The target was the human protein C11orf68, also called UPF0696 protein.

Target sequence: EDGFTAEHLAAEAMAADMDPWLVFDARTTPATELDAWLAKYPPSQVTRYGDPGSPNSEPVGWIAVYGQGYSPNSGDVQGLQAAWEALQTSGRPITPGTLRQLAITHHVLSGKWLMHLAPGFKLDHAWAGIARAVVEGQLQVAKVSPRAKEGGRQVICVYTDDFTDRLGVLEADSAIRAAGIKCLLTYKPDVYTYLGIYRANRWHLCPTLYESRFQLGGSARGSRVLDRANNVELT

Starting minibinder, 105 residues: TEDKVRELFEYLIEMFERAMKRVEELLKKAEEAAKNGDTETAEKYLEEAKELAKKAELIIRWLKKLAELTGNEEFKRMAEEAKRIIEEAEKRLKEVEEKVKEARS

Predicted starting complex, target first:
Amino acid sequence: EDGFTAEHLAAEAMAADMDPWLVFDARTTPATELDAWLAKYPPSQVTRYGDPGSPNSEPVGWIAVYGQGYSPNSGDVQGLQAAWEALQTSGRPITPGTLRQLAITHHVLSGKWLMHLAPGFKLDHAWAGIARAVVEGQLQVAKVSPRAKEGGRQVICVYTDDFTDRLGVLEADSAIRAAGIKCLLTYKPDVYTYLGIYRANRWHLCPTLYESRFQLGGSARGSRVLDRANNVELT
Amino acid sequence: TEDKVRELFEYLIEMFERAMKRVEELLKKAEEAAKNGDTETAEKYLEEAKELAKKAELIIRWLKKLAELTGNEEFKRMAEEAKRIIEEAEKRLKEVEEKVKEARS
């Protein structure tokens, strides 16, 4: 469009990665301390740059909870990025299958369920439910964006370790619903994030692999999940 | 447009400045921990400072590319100043690393 929108988004993402994170790490912190931590740092009140009156005095890029079983493993991201650059100059077609194979080859298999909520009670309540599910072991790791200066929706990311493991992704959806989450969820493999591939991209790729919609009654999962790549309902 | 490039350049400068301020804060904490004999804590702060400095170096690459793209002499001078700042930080990192090693023995 204007030629620099993607660069601005990348710079903002880099800034969030570089600024400090607020982390509750269940691997080193007793579970009994979680509720106090949640009360101290509600995501609707933790400000991106440490505004007066907020619980943080320094910038915060992300608020995160790591579960007992969290083992950080981003895979071969540098190799992935190099292969991606080579592929773009090779003349070969770029398809969703291409991205899937790159991710498998380089072991960049993580992905995340995303939900967007306005600041306030609903966001803080949703985050608390997700954080408890992580500490209790139903989910592995989650993060939530802090409150931006201009306001707007915040995002909760709930990670899974292998987007090609459909059962595992669906189990994470079920755990999210069991925590009382009723909003729309979308699932995005991390390979798209590492390669800077967003919704408006020149290859017309769809970074959203699954959508999950809350569904009352009839379903043990509490949701209806659509596979966006194949346009097939899974549940 | 030129206005959007200037906005991006200024954002990157602010990001670089925050990062380098935090690098110095981490280095001061590493030195304090080392003086108190807590070498494990000192090493954690030092490693965090090193990683942040690596990321800040990537920002310098962006600043240089934007200065070249625009031909803007002010941008060139600011990018060169950022380069000097990170070079000074790298010297500071080595000094603190040696202090932490000496405290371990």
């Amino acid at each position: 469009e204007d030629g620099f929108t993607a660069e601005h988004l990348a710079a903002e993402a880099m800034a969030a990665d570089m600024d400090p994170w607020l982390v509750f790490d269940a691997r080193t912190t007793p579970a009994t301390e979680l509720d106090a931590w949640l009360a101290k740092y509600p995501p609707s009140q933790v400000t991106r740059y440490g505004d007066p009156g907020s619980p943080n005095s320094e910038p915060v890029g992300w608020i995160a909870v790591y579960g007992q079983g969290y083992s950080p493993n981003s895979g071969d991201v540098q190799g992935l990025q190099a292969a991606w650059e080579a592929l773009q100059t090779s003349g070969r077609p770029i398809t969703p299958g291409t991205l899937r194979q790159l991710a498998i080859t380089h072991h960049v298999l993580s992905g995340k369920w995303l939900m967007h909520l306005a600041p306030g009670f609903k966001l803080d309540h949703a985050w608390a439910g997700i954080a408890r599910a992580v500490v209790e072991g139903q989910l592995q790791v989650a993060k939530v964006s802090p409150r931006a200066k201009e306001g707007g929706r915040q995002v909760i990311c709930v990670y899974t370790d292998d987007f090609t493991d459909r059962l595992g992704v669906l189990e994470a959806d079920s755990a999210i619903r069991a925590a009382g989450i009723k909003c729309l969820l979308t699932y995005k493999p991390d390979v798209y994030t590492y390669l800077g591939i967003y919704r408006a991209n020149r290859w017309h790729l769809c970074p959203t692999l699954y959508e999950s919609r809350f569904q009352l009654g009839g379903s043990a999962r509490g949701s209806r999940v659509l596979d966006r790549a194949n346009n097939v309902e899974l549940t | 447009t030129e206005d959007k490039v200037r906005e991006l350049f200024e954002y990157l400068i602010e990001m670089f400045e925050r990062a380098m301020k935090r690098v110095e804060e981490l280095l001061k904490k590493a030195e304090e921990a080392a003086k108190n004999g807590d070498t494990e804590t000192a090493e954690k702060y030092l490693e965090e400072a090193k990683e942040l400095a690596k990321k800040a170096e990537l920002i310098i690459r962006w600043l240089k590319k934007l200065a070249e793209l625009t031909g803007n002499e002010e941008f060139k001078r600011m990018a060169e100043e950022a380069k000097r700042i990170i070079e000074e930080a790298e010297k500071r990192l080595k000094e603190v690393e040696e202090k932490v090693k000496e405290a371990r023995s």

The starting site lay along the target's N-terminal helix, where Ala11, Met14, Ala15 and Met18 offered a nonpolar surface, flanked by Phe4 and Asp19 in the adjoining loops. Binder helices 1 and 2 both lay against it. All structures here were computed, and every outcome reflects a prediction about the interface rather than a measured affinity. Each variant was made from the incumbent, the best design up to that point.

## Variant 1

L58M, in helix 2, ranked level with the starting design, which remained the incumbent. Leucine and methionine each only grazed target Met14, so the more flexible side chain added no packing.

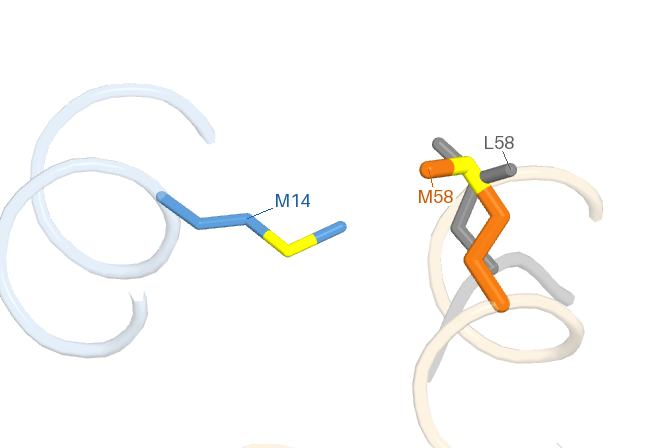
L58M beside target Met14, with the old side chain gray, the new one orange and target residues blue. The close-ups each come from a single predicted structure, whose polar contacts are dashed; the discussion ignores those that don't recur across predictions.

## Variant 2

E51R, in helix 2, ranked lower and was dropped. The glutamate had no stable target partner, whereas arginine formed a salt bridge with target Asp17. Meanwhile, binder Met15 lost its packing against target Met18, a loss that may have outweighed the new charge pair.

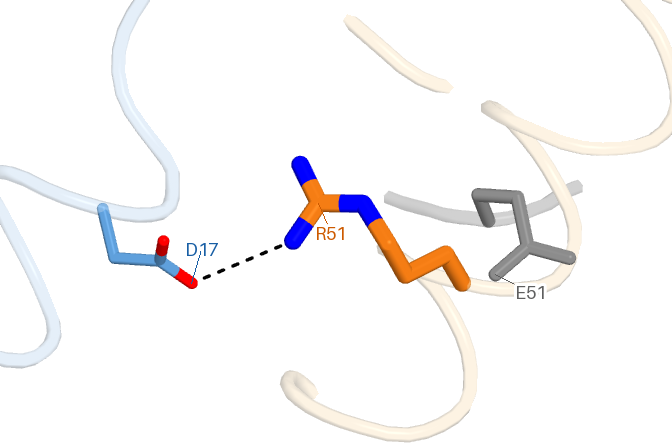
E51R with target Asp17.

## Variant 3

Y11K in helix 1, with E57R, R61Y and W62I in helix 2, came out far behind in the prediction. In the incumbent, Tyr11 had covered target Ala11, Glu12 and Ala15, and Trp62 had rested on target Ala10 and Ala11. Binder Glu57 and Arg61 had made no consistent contact. The variant could not be placed reliably on the target, so no single swap could be blamed, and the set was discarded.

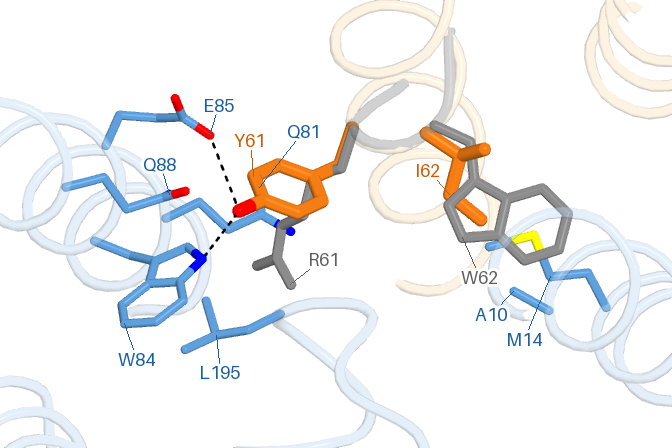
R61Y and W62I, with the old binder laid onto the new pose, near target Ala10, Met14, Gln81, Trp84 and Glu85.

## Variant 4

K54W, in helix 2, ranked lower and was not kept. Neither lysine nor tryptophan held a contact with the target. Binder Met15 gained target Ala11 but lost Met18, and binder Leu8 came off target Glu7, suggesting an indirect cost from the bulky ring.

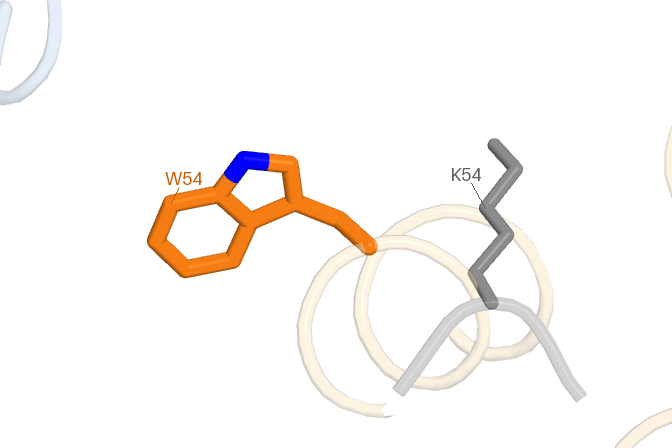
K54W, with no target residue close enough to draw.

## Variant 5

The helix 2 swaps K54I, L58I, R61Y, W62I and K65Q together ranked higher and became the incumbent. The pose shifted, and helix 2 engaged a second patch. Binder Ile54 packed against target Val77, Gln78 and Tyr194, with a backbone hydrogen bond to Gln81, and binder Ile58 also met target Tyr194.

Where arginine had been idle, binder Tyr61 nestled among target Gln81, Trp84, Glu85 and Leu195, hydrogen bonding to Glu85 and the Gln81 backbone. A ring tipped with a hydroxyl suits such a partly polar surface. Binder position 62 moved from the target's alanines to its Glu7 and Tyr198, and binder Gln65 hydrogen bonded to the backbone of target Gly196. The broader interface probably explained the gain, though no swap was isolated.

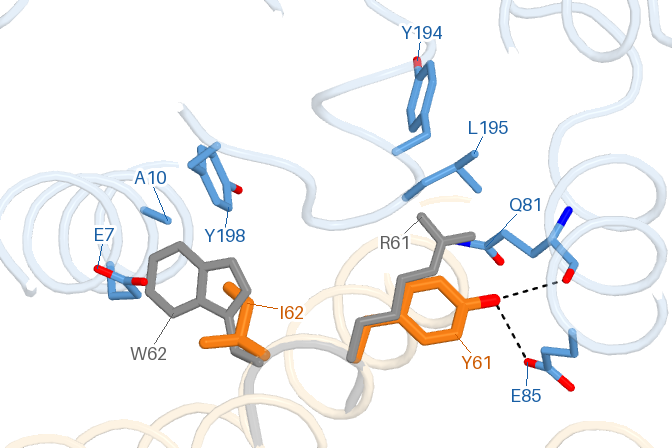
R61Y and W62I, with the old binder laid onto the new pose, near target Glu7, Gln81, Glu85, Leu195 and Tyr198.

## Variant 6

Y11K alone left the ranking essentially unchanged, and the incumbent stood. Tyrosine had packed against target Ala11, while lysine only brushed target Ala11 and Glu12. Contacts elsewhere were both gained and lost, and the ring appeared dispensable in this pose.

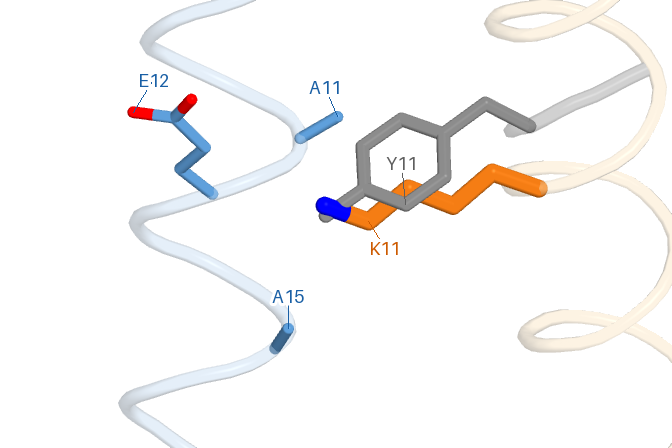
Y11K with target Ala11, Glu12 and Ala15.

## Variant 7

M15L in helix 1, with E51Y and L69E in helix 2, came out ahead and was carried forward. Binder Met15 had rested on target Ala15, whereas leucine spanned target Ala11, Ala15 and Met18. Binder Tyr51 only skimmed target Asp17 and Trp21, and binder Glu69 kept the leucine's contact with target Phe4.

Elsewhere, binder Arg18 gained a hydrogen bond to the backbone of target Met18, binder Ile58 reached target Met14, and binder Gln65 switched from target Gly196 to Glu7. Fuller coverage of the nonpolar helix face was a plausible cause, but the credit belonged to the set.

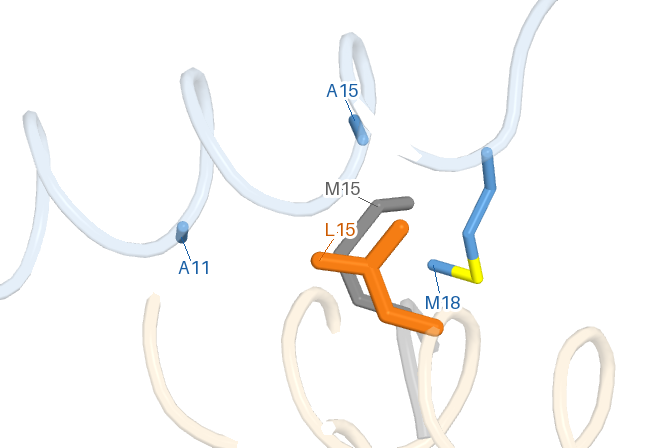
M15L with target Ala11, Ala15 and Met18.

## Variant 8

Y11K and E14K, both in helix 1, roughly tied with the incumbent and were not adopted. Binder position 11 exchanged packing on target Ala11 for a salt bridge with target Glu12, while binder position 14 had no lasting contact before or after. The charge pair brought no evident net benefit.

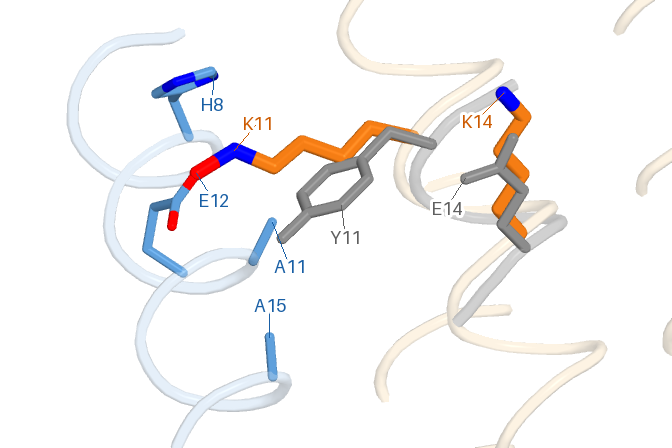
Y11K and E14K with target His8, Ala11, Glu12 and Ala15.

## Variant 9

With E57R and Q65E in helix 2, the design ranked about the same, leaving the incumbent in place. Binder Arg57 turned a like-charge approach to target Glu85 into a salt bridge. Binder position 65 gave up its hydrogen bond to target Glu7 and paired with target Arg202. However, binder Lys83 and Glu68 lost their own bridges to target Glu85 and Arg202, respectively, so the swaps may simply have replaced existing partners.

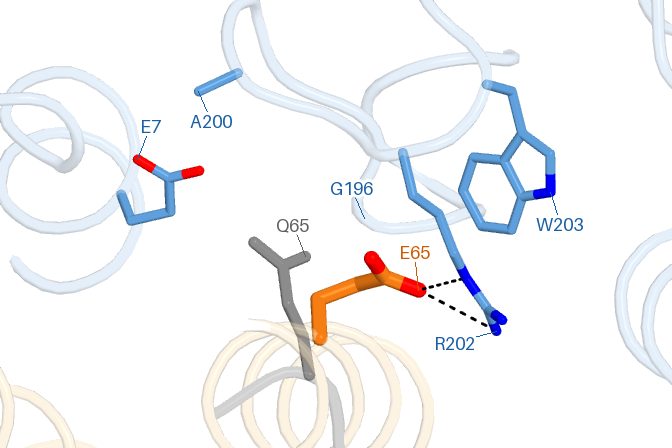
Q65E with target Glu7, Arg202 and Trp203.

## Variant 10

A19M, in helix 1, came out even and was set aside. Alanine had scarcely reached target Met18, while methionine packed against target Met14 and Met18. Losses elsewhere perhaps offset this, including binder Leu15's contact with target Ala11 and binder Arg18's hydrogen bond to the target backbone.

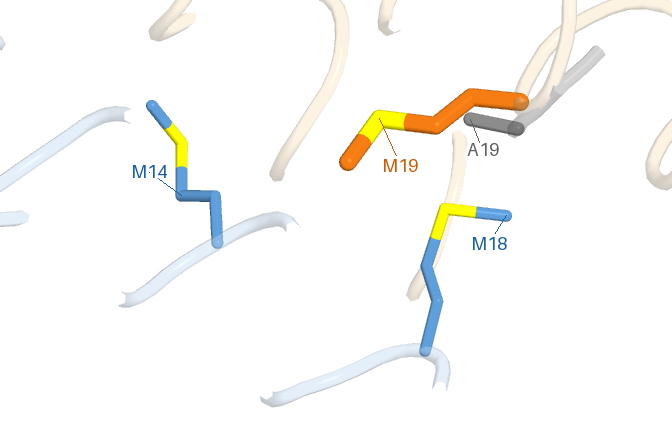
A19M with target Met14 and Met18.

## Variant 11

K4A in helix 1 and Q65E in helix 2 made no appreciable difference to the ranking, so the incumbent stayed. Alanine touched target Asp2, where lysine had lacked a regular partner, and binder Thr1 and Val5 gained contacts at the target's N-terminus. Binder position 65 again traded target Glu7 for Arg202. Contacts with a chain end, which is often mobile, may have counted for little.

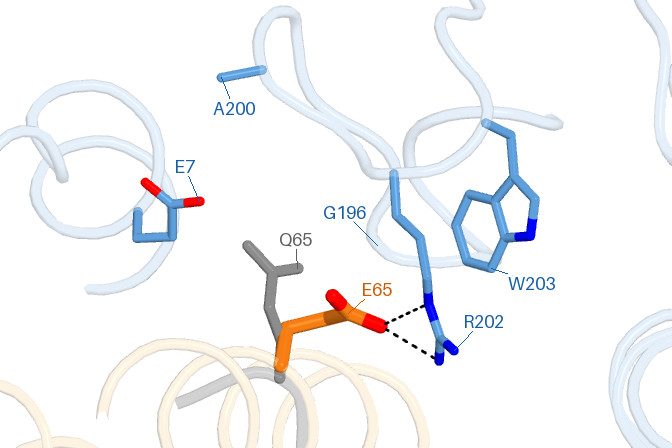
Q65E with target Glu7, Ala200 and Arg202.

## Variant 12

Y11K in helix 1, with Y51W and E57R in helix 2, ranked slightly higher and took over as the incumbent. Binder Lys11 kept the packing on target Ala11 and added a salt bridge to target Glu12. Binder Trp51 lay against target Tyr194, where tyrosine had made only glancing contacts with other residues. Binder Arg57 again replaced binder Lys83 as the partner of target Glu85, and binder Lys55 gained packing on target Met14 and Met18.

Y11K and E57R had each appeared in level variants, which hinted at a role for the tryptophan. It was never tested alone, however, and the small gain could have needed the combination.

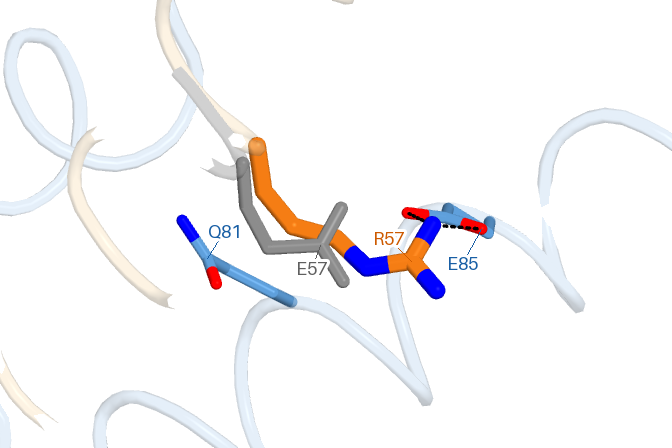
E57R with target Gln81 and Glu85.

## Variant 13

R18I in helix 1 and I59S in helix 2 ranked far lower and were rejected. Binder Arg18 had packed against target Met18, hydrogen bonded to its backbone and formed a salt bridge with target Asp19. Isoleucine, incapable of either polar interaction, made only faint contact with that methionine. Binder Ser59 still met target Met14, but with a smaller, polar side chain, and binder Lys55 lost its bridge to target Asp17. Either swap, or both, could have caused the fall.

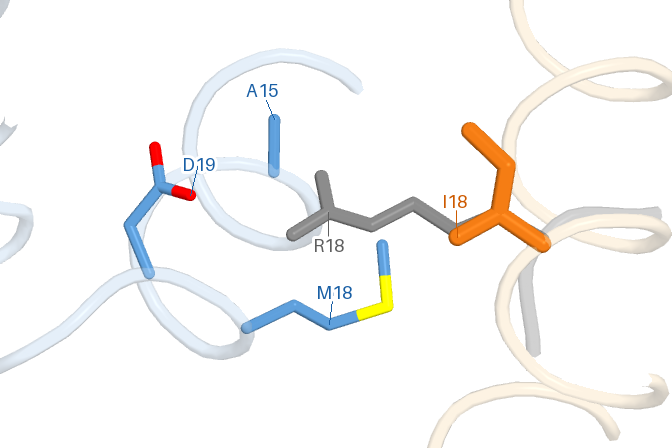
R18I with target Ala15, Met18 and Asp19.

## Variant 14

Q65E on its own, in helix 2, ranked on a par with the incumbent and was not retained. Glutamine's hydrogen bonds to target Glu7 and the Ala200 backbone gave way to a salt bridge with target Arg202, and binder Lys55 lost its packing on the target's methionines. The exchange seemed roughly even.

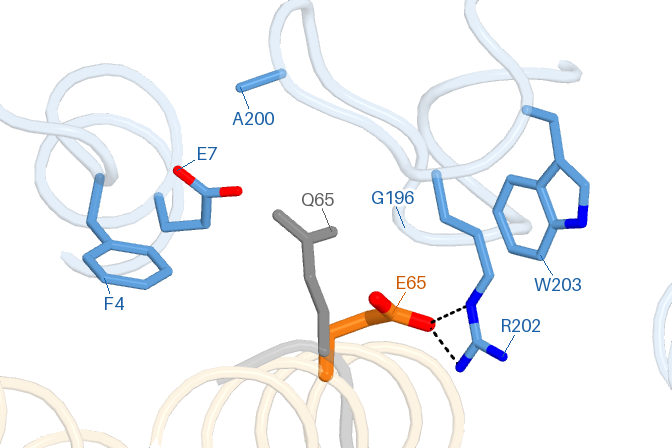
Q65E with target Phe4, Glu7, Ala200 and Arg202.

## The resulting design

Variant 12 was the best overall, ranking far higher than the start with a confidently predicted interface. It carried Y11K, M15L, E51W, K54I, E57R, L58I, R61Y, W62I, K65Q and L69E.

Final sequence: TEDKVRELFEKLIELFERAMKRVEELLKKAEEAAKNGDTETAEKYLEEAKWLAIKARIIIYILKQLAEETGNEEFKRMAEEAKRIIEEAEKRLKEVEEKVKEARS

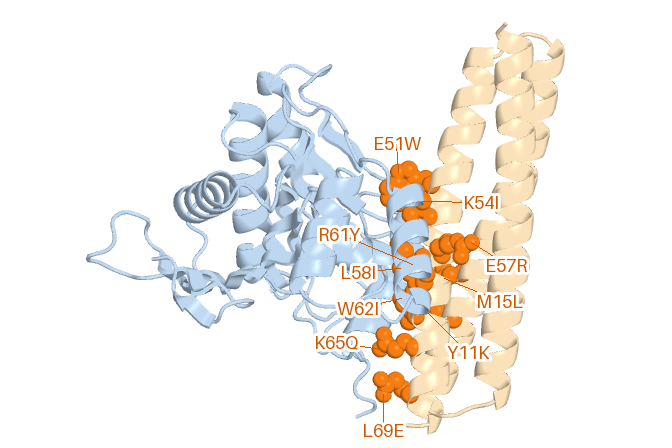
The final complex, with the target pale blue, the binder pale orange and side chains that differ from the start as orange spheres.

The predictions favored a binder covering two target patches, although every gain came from grouped swaps. On the target's N-terminal helix, they favored aliphatic binder residues at 15, 58 and 59 over target Ala11, Met14, Ala15 and Met18, bordered by binder Arg18 and Lys55 pairing with target Asp19 and Asp17. On the patch around target Gln81 and Tyr194, they favored isoleucines at binder positions 54 and 62, an aromatic ring at 51, and a tyrosine at 61 that could both pack and hydrogen bond.

Binder position 11 tolerated tyrosine or lysine, and 65 glutamine or glutamate, so new salt bridges were no dependable route to a higher rank. The binder changes to avoid, by these predictions, were Arg51 or Trp54 in the starting design, the combination of Y11K, E57R, R61Y and W62I on that same background, and the joint replacement of Arg18 with isoleucine and Ile59 with serine.